User: The target is DhaM, the phosphoryl donor subunit of PEP-dependent dihydroxyacetone kinase 1 from Listeria innocua serovar 6a.

Target sequence: MAKPYGVVIISHSKDVAKGVHDIIKEIAPDVSITHAGGTEDGRIGTSFDTVNEAIESNEADKVYTFYDLGSAKMNIETVEEISEKEIILFNAPILEGAYATAAQIQMDEKPEVIAANLKTIEIK

Starting antibody Fv, numbered sequentially along each chain: VH: QVQLQESGPGLVKPSQTLSLTCSFSGFSPSKKSRRVGWIRQPSGKGLEWLAHINSKDEKTYNPSLKSRLTISKDTSKNQVSLKITSVTAADTAVYFCAHPYGGIGAFSYWGQGTLVTVSS VL: DIQMTQSTSSLSASVGDRVTITCRASQSIYKFLNWYQQKPGKAVKLLIYYAFLLRSGVPSRFSGSGSGTDYTLTISSLQQEDFATYFCQQSFDETVTFGQGTKLEIK

All structures and outcomes here are computed, not measured.

What do light F52→T and L54→Y do together?

Model: Light F52 rests against target I121, and the backbone of light L54 hydrogen-bonds to target N117. Predicted binding is weaker, so the starting design remains the current lead. Light T52 hydrogen-bonds to target T120, and light Y54 adds packing against target V113, A116 and N117. However, light Y49 and Y50 lose packing, which may outweigh those gains.

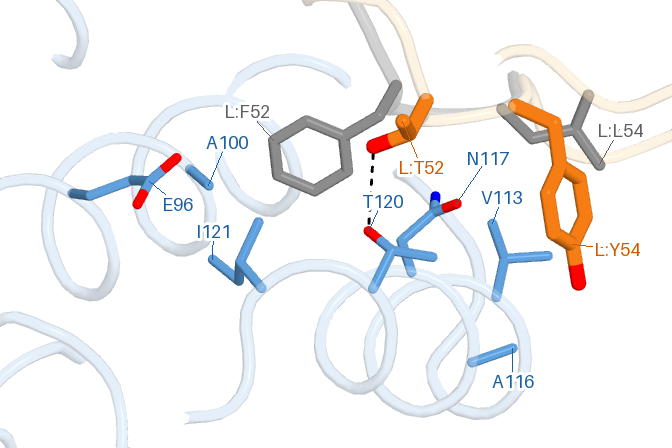
Light F52→T and L54→Y near target N117, T120 and I121, with old side chains gray, new ones orange and target residues blue. Only one of the repeated predictions is pictured each time, with dashes for its possible hydrogen bonds; the discussion ignores those that don't recur across predictions.

User: What about heavy I104→L with light L54→V?

Model: Heavy I104, in CDR-H3, touches target A103, while light L54 bonds to target N117. The modelled interface improves, making this the current lead. Heavy L104 reaches target I27 and Y99, and light V54 keeps the backbone bond. Leucine's shape may suit that hydrophobic patch, but neither mutation can be credited alone.

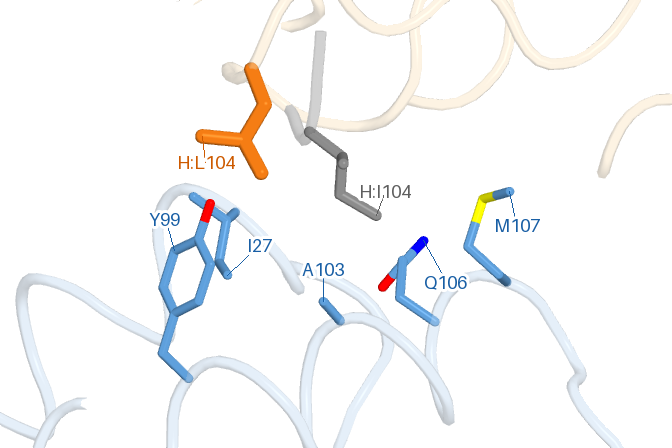
Heavy I104→L with target I27, Y99 and A103.

User: And heavy Y101→R?

Model: This CDR-H3 tyrosine lies against target Q106 and M107. Predicted binding is about the same, and the current lead stands. Arginine forms a salt bridge with target D108 but approaches the positive target K3, so attraction and repulsion may cancel.

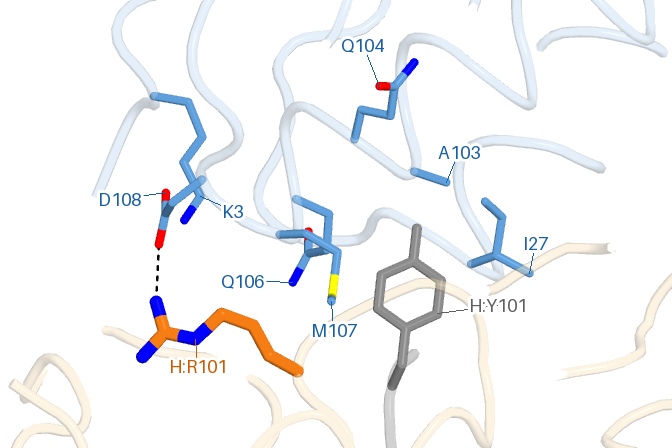
Heavy Y101→R with target K3, M107 and D108.

User: Suppose heavy Y101→R comes with light V96→L?

Model: The tyrosine touches target Q106 and M107, while light V96, in CDR-L3, has no lasting target contact. The modelled interface holds level, so neither mutation is kept. Arginine meets the same mixed charges, and light L96 finds no steady partner.

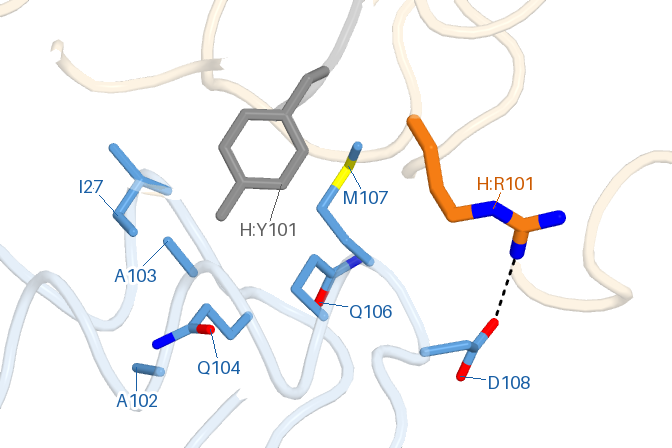
Heavy Y101→R with target Q106, M107 and D108.

User: What does heavy S108→V do?

Model: This CDR-H3 serine sits against target M107. The modelled interface deteriorates, and serine stays. Valine still touches target M107, but light Y49 loses its packing against target E109, suggesting that the branched side chain disturbs its surroundings.

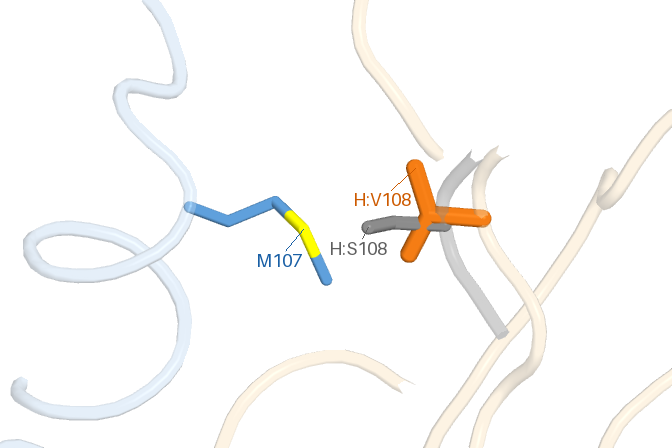
Heavy S108→V with target M107.

User: How about heavy L104→M?

Model: The leucine contacts target I27 and Y99. Predicted binding is slightly stronger, and this mutant becomes the current lead. Methionine touches only target I27, so the contacts do not explain the small gain.

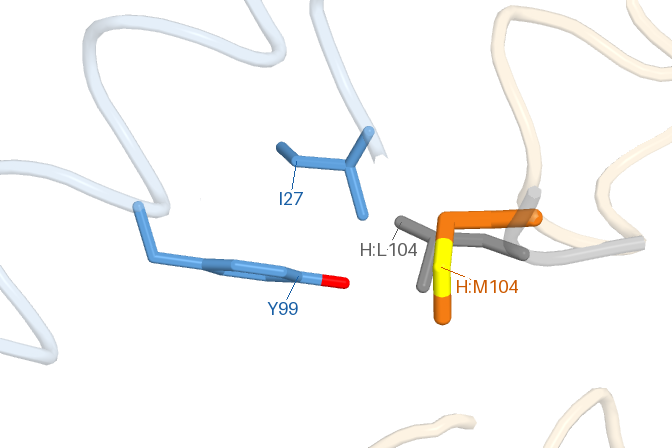
Heavy L104→M with target I27 and Y99.

User: What does heavy Y101→R do in this background?

Model: Here the tyrosine touches just target M107. There is little change in predicted binding, so arginine is passed over. It makes a backbone hydrogen bond to target Q106, but its salt bridge to target D108 again comes with target K3 nearby.

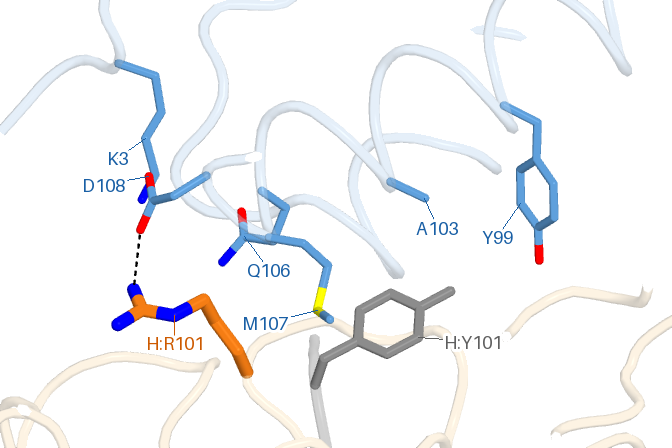
Heavy Y101→R with target K3, Q106 and D108.

User: And heavy M104→L with light F92→L?

Model: Heavy M104 meets target I27, while light F92, in CDR-L3, has no stable target partner. Predicted binding is essentially unchanged, as is the current lead. Heavy L104 touches target I27, Y99 and A103, and light L92 remains unengaged. Light Y50 and S56 lose contacts, possibly offsetting the added packing.

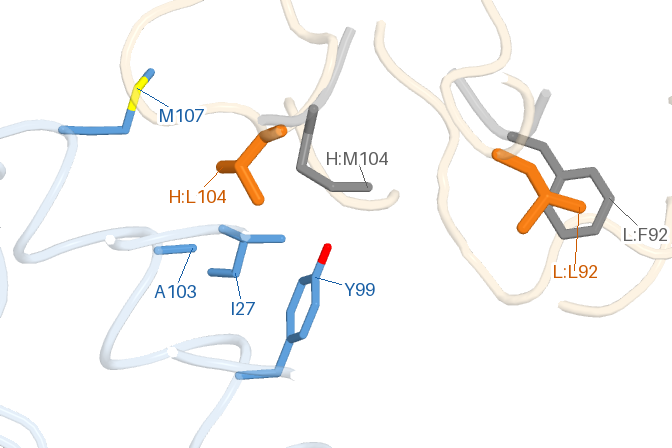
Heavy M104→L and light F92→L with target I27, Y99 and A103.

User: What happens with heavy S28→R?

Model: This CDR-H1 serine makes no consistent target contact in the current lead. Predicted binding weakens, and the mutation is dropped. Arginine finds no partner either. Light Y50 loses contact with target E96, but the cause is unclear.

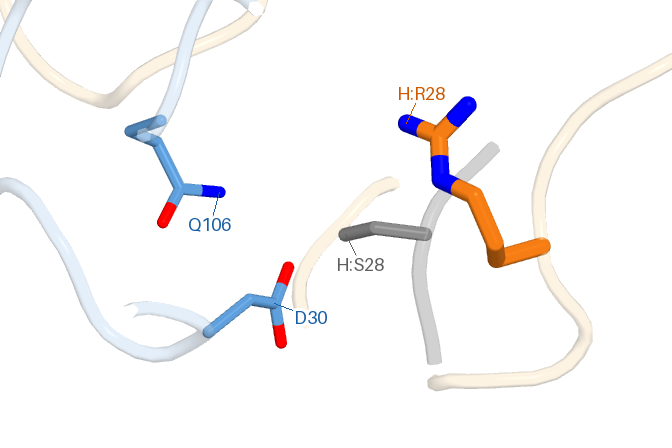
Heavy S28→R with target D30 and Q106.

User: And heavy Y101→V?

Model: The tyrosine leans on target M107. With valine, predicted binding is stronger, giving a new current lead. Heavy V101 contacts target Q106 and M107, and heavy M104 now also reaches target Q106. A compact hydrophobic side chain may let the loop settle closer to the helix.

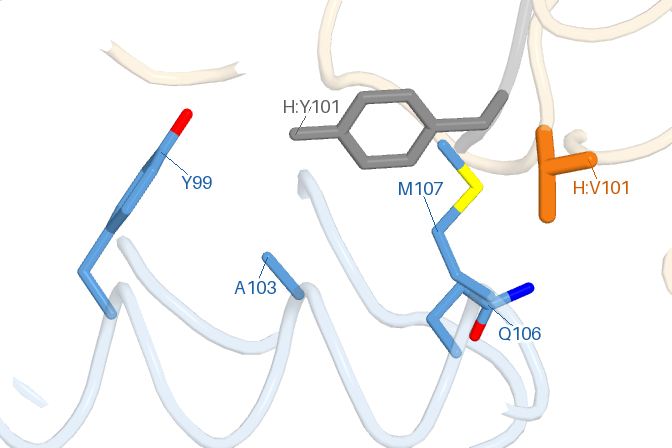
Heavy Y101→V with target Q106 and M107.

User: What about heavy G103→H with heavy M104→Y?

Model: Heavy G103 shares a backbone-to-backbone hydrogen bond with target I27, and heavy M104 nestles among target I27, A103, Q106 and M107. The modelled interface deteriorates sharply, and both mutations are discarded. The antibody cannot be placed reliably, so its new contacts are unknown. The rings may crowd the site, or the loop may need glycine's backbone freedom.

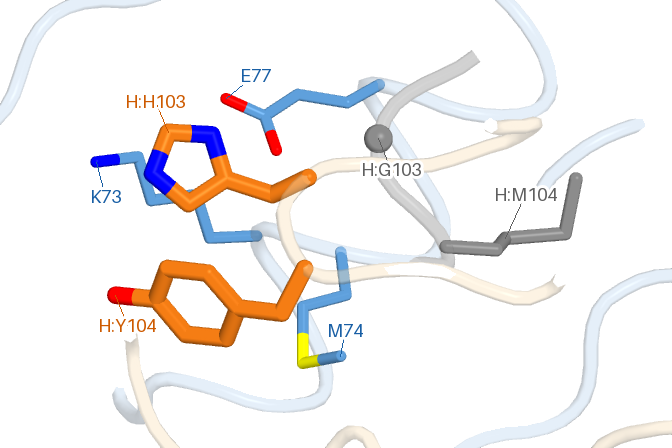
Heavy G103→H and M104→Y near target K73, M74 and E77, with the old binder overlaid on the new pose.

User: What does heavy A106→V do?

Model: This CDR-H3 alanine has no persistent contact with the target. The modelled interface improves, and the mutant takes over as the current lead. Valine has no such contact either, so direct interactions offer no explanation. It might help support the loop's shape.

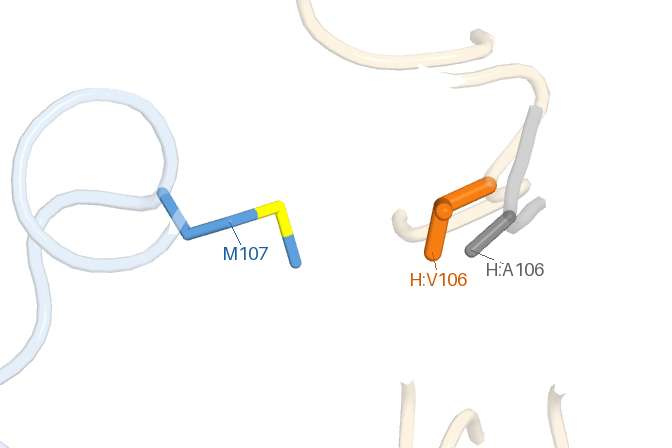
Heavy A106→V with target M107.

User: How about heavy M104→L with light F32→Q?

Model: Heavy M104 contacts target I27, A103, Q106 and M107, while light F32, in CDR-L1, lies against target Y99. Predicted binding hardly moves, and neither mutation is adopted. Heavy L104 only grazes target E26, and heavy G103 loses its backbone bond. A new hydrogen bond from light Q32 to target Y99 may compensate.

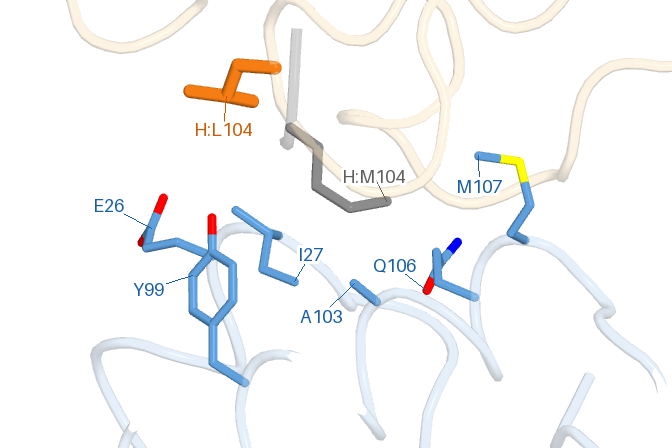
Heavy M104→L with target E26, I27 and Y99.

User: And light V54→T?

Model: This CDR-L2 valine bonds through its backbone to target N117. Predicted binding is slightly weaker, so valine stays. Threonine preserves that bond, while heavy K31 gains a salt bridge to target D30 but nears target K3. These contacts do not clearly explain the dip.

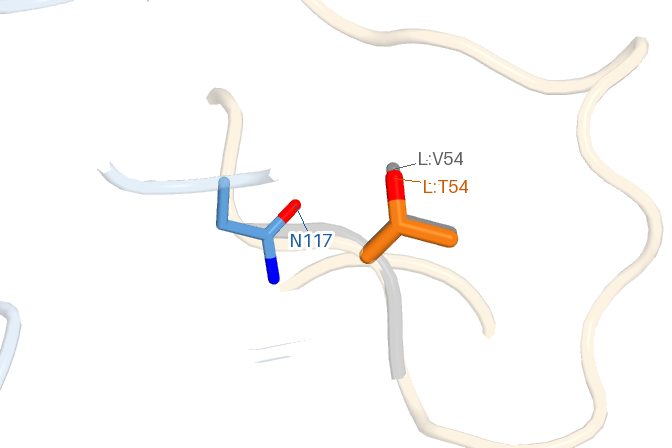
Light V54→T with target N117.

User: What about heavy M104→L alone?

Model: Methionine touches target I27, A103, Q106 and M107. The modelled interface is about as good, and the current lead is retained. Leucine keeps all those partners except target Q106, suggesting that these similarly sized hydrophobic residues are nearly interchangeable here.

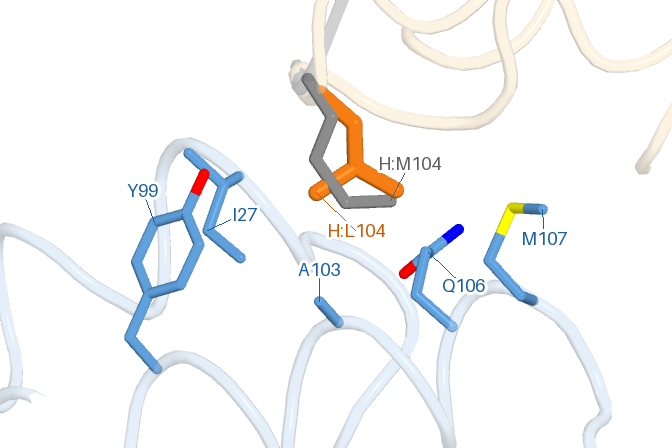
Heavy M104→L with target I27, A103, Q106 and M107.

User: What happens with heavy S33→K?

Model: This CDR-H1 serine lightly brushes target P29, D30 and Q106. The mutant has weaker predicted binding and is set aside. Lysine touches target M1 and forms a salt bridge with target D30, and other salt bridges appear. Yet heavy V101 and M104 lose some packing and heavy G103 loses its backbone bond, so the new attractions may pull CDR-H3 out of position.

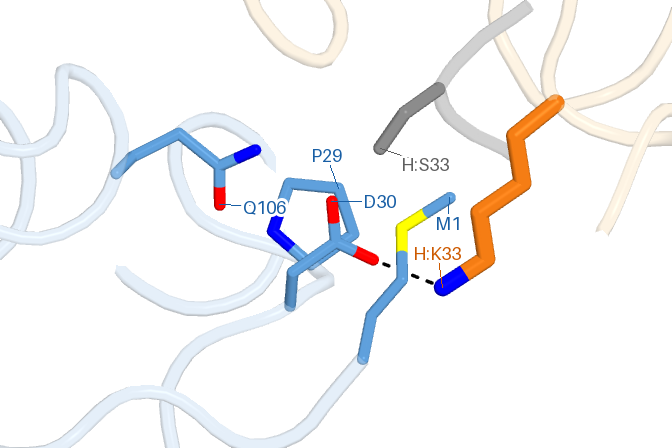
Heavy S33→K with target M1, P29 and D30.

User: And heavy V106→F with light V54→T?

Model: Heavy V106 has no regular target partner, and light V54 makes its backbone bond to target N117. Predicted binding stays roughly level, leaving the current lead in place. Light T54 keeps the bond. Heavy F106 reaches target M107 as heavy M104 loses it, perhaps merely trading one contact for another.

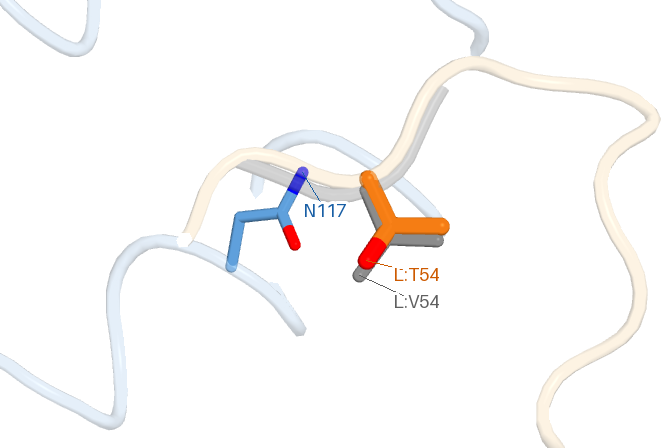
Light V54→T with target N117.

User: Which design is best overall?

Model: It is the current lead, carrying heavy Y101→V, I104→M and A106→V with light L54→V. Its predicted binding is far stronger than the starting design's, though confidence in the modelled interface is moderate.

Final sequence: VH: QVQLQESGPGLVKPSQTLSLTCSFSGFSPSKKSRRVGWIRQPSGKGLEWLAHINSKDEKTYNPSLKSRLTISKDTSKNQVSLKITSVTAADTAVYFCAHPVGGMGVFSYWGQGTLVTVSS VL: DIQMTQSTSSLSASVGDRVTITCRASQSIYKFLNWYQQKPGKAVKLLIYYAFLVRSGVPSRFSGSGSGTDYTLTISSLQQEDFATYFCQQSFDETVTFGQGTKLEIK

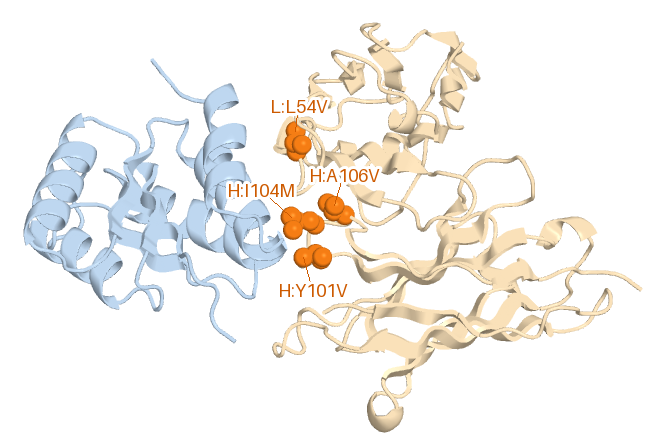
The final complex, with the target pale blue, the binder pale orange and side chains that differ from the start as orange spheres.

User: What does this target want from a binder?

Model: The predictions favor a hydrophobic CDR-H3 against target I27, A103, Q106 and M107. That means compact valine at heavy 101, methionine or leucine at heavy 104, and small serine at heavy 108. Heavy G103 supplies a backbone bond, and valine at heavy 106 seems to help indirectly.

In the favored model, aromatic light F32 and Y50 meet target Y99, and positive light K31 pairs with target E96. Hydrophobic light F52 covers target T120 and I121, and light L53 covers target A100, Q104 and N117. Light Y49 and S56 hydrogen-bond to target E109, as the light V54 backbone does to target N117.

The predictions disfavor large rings at heavy 103 and 104 together, valine at heavy 108, light T52 combined with Y54, and positive residues at heavy 28 or 33. Added salt bridges bring no net predicted gain in these mutants, so preserving the fit of CDR-H3 appears to matter more.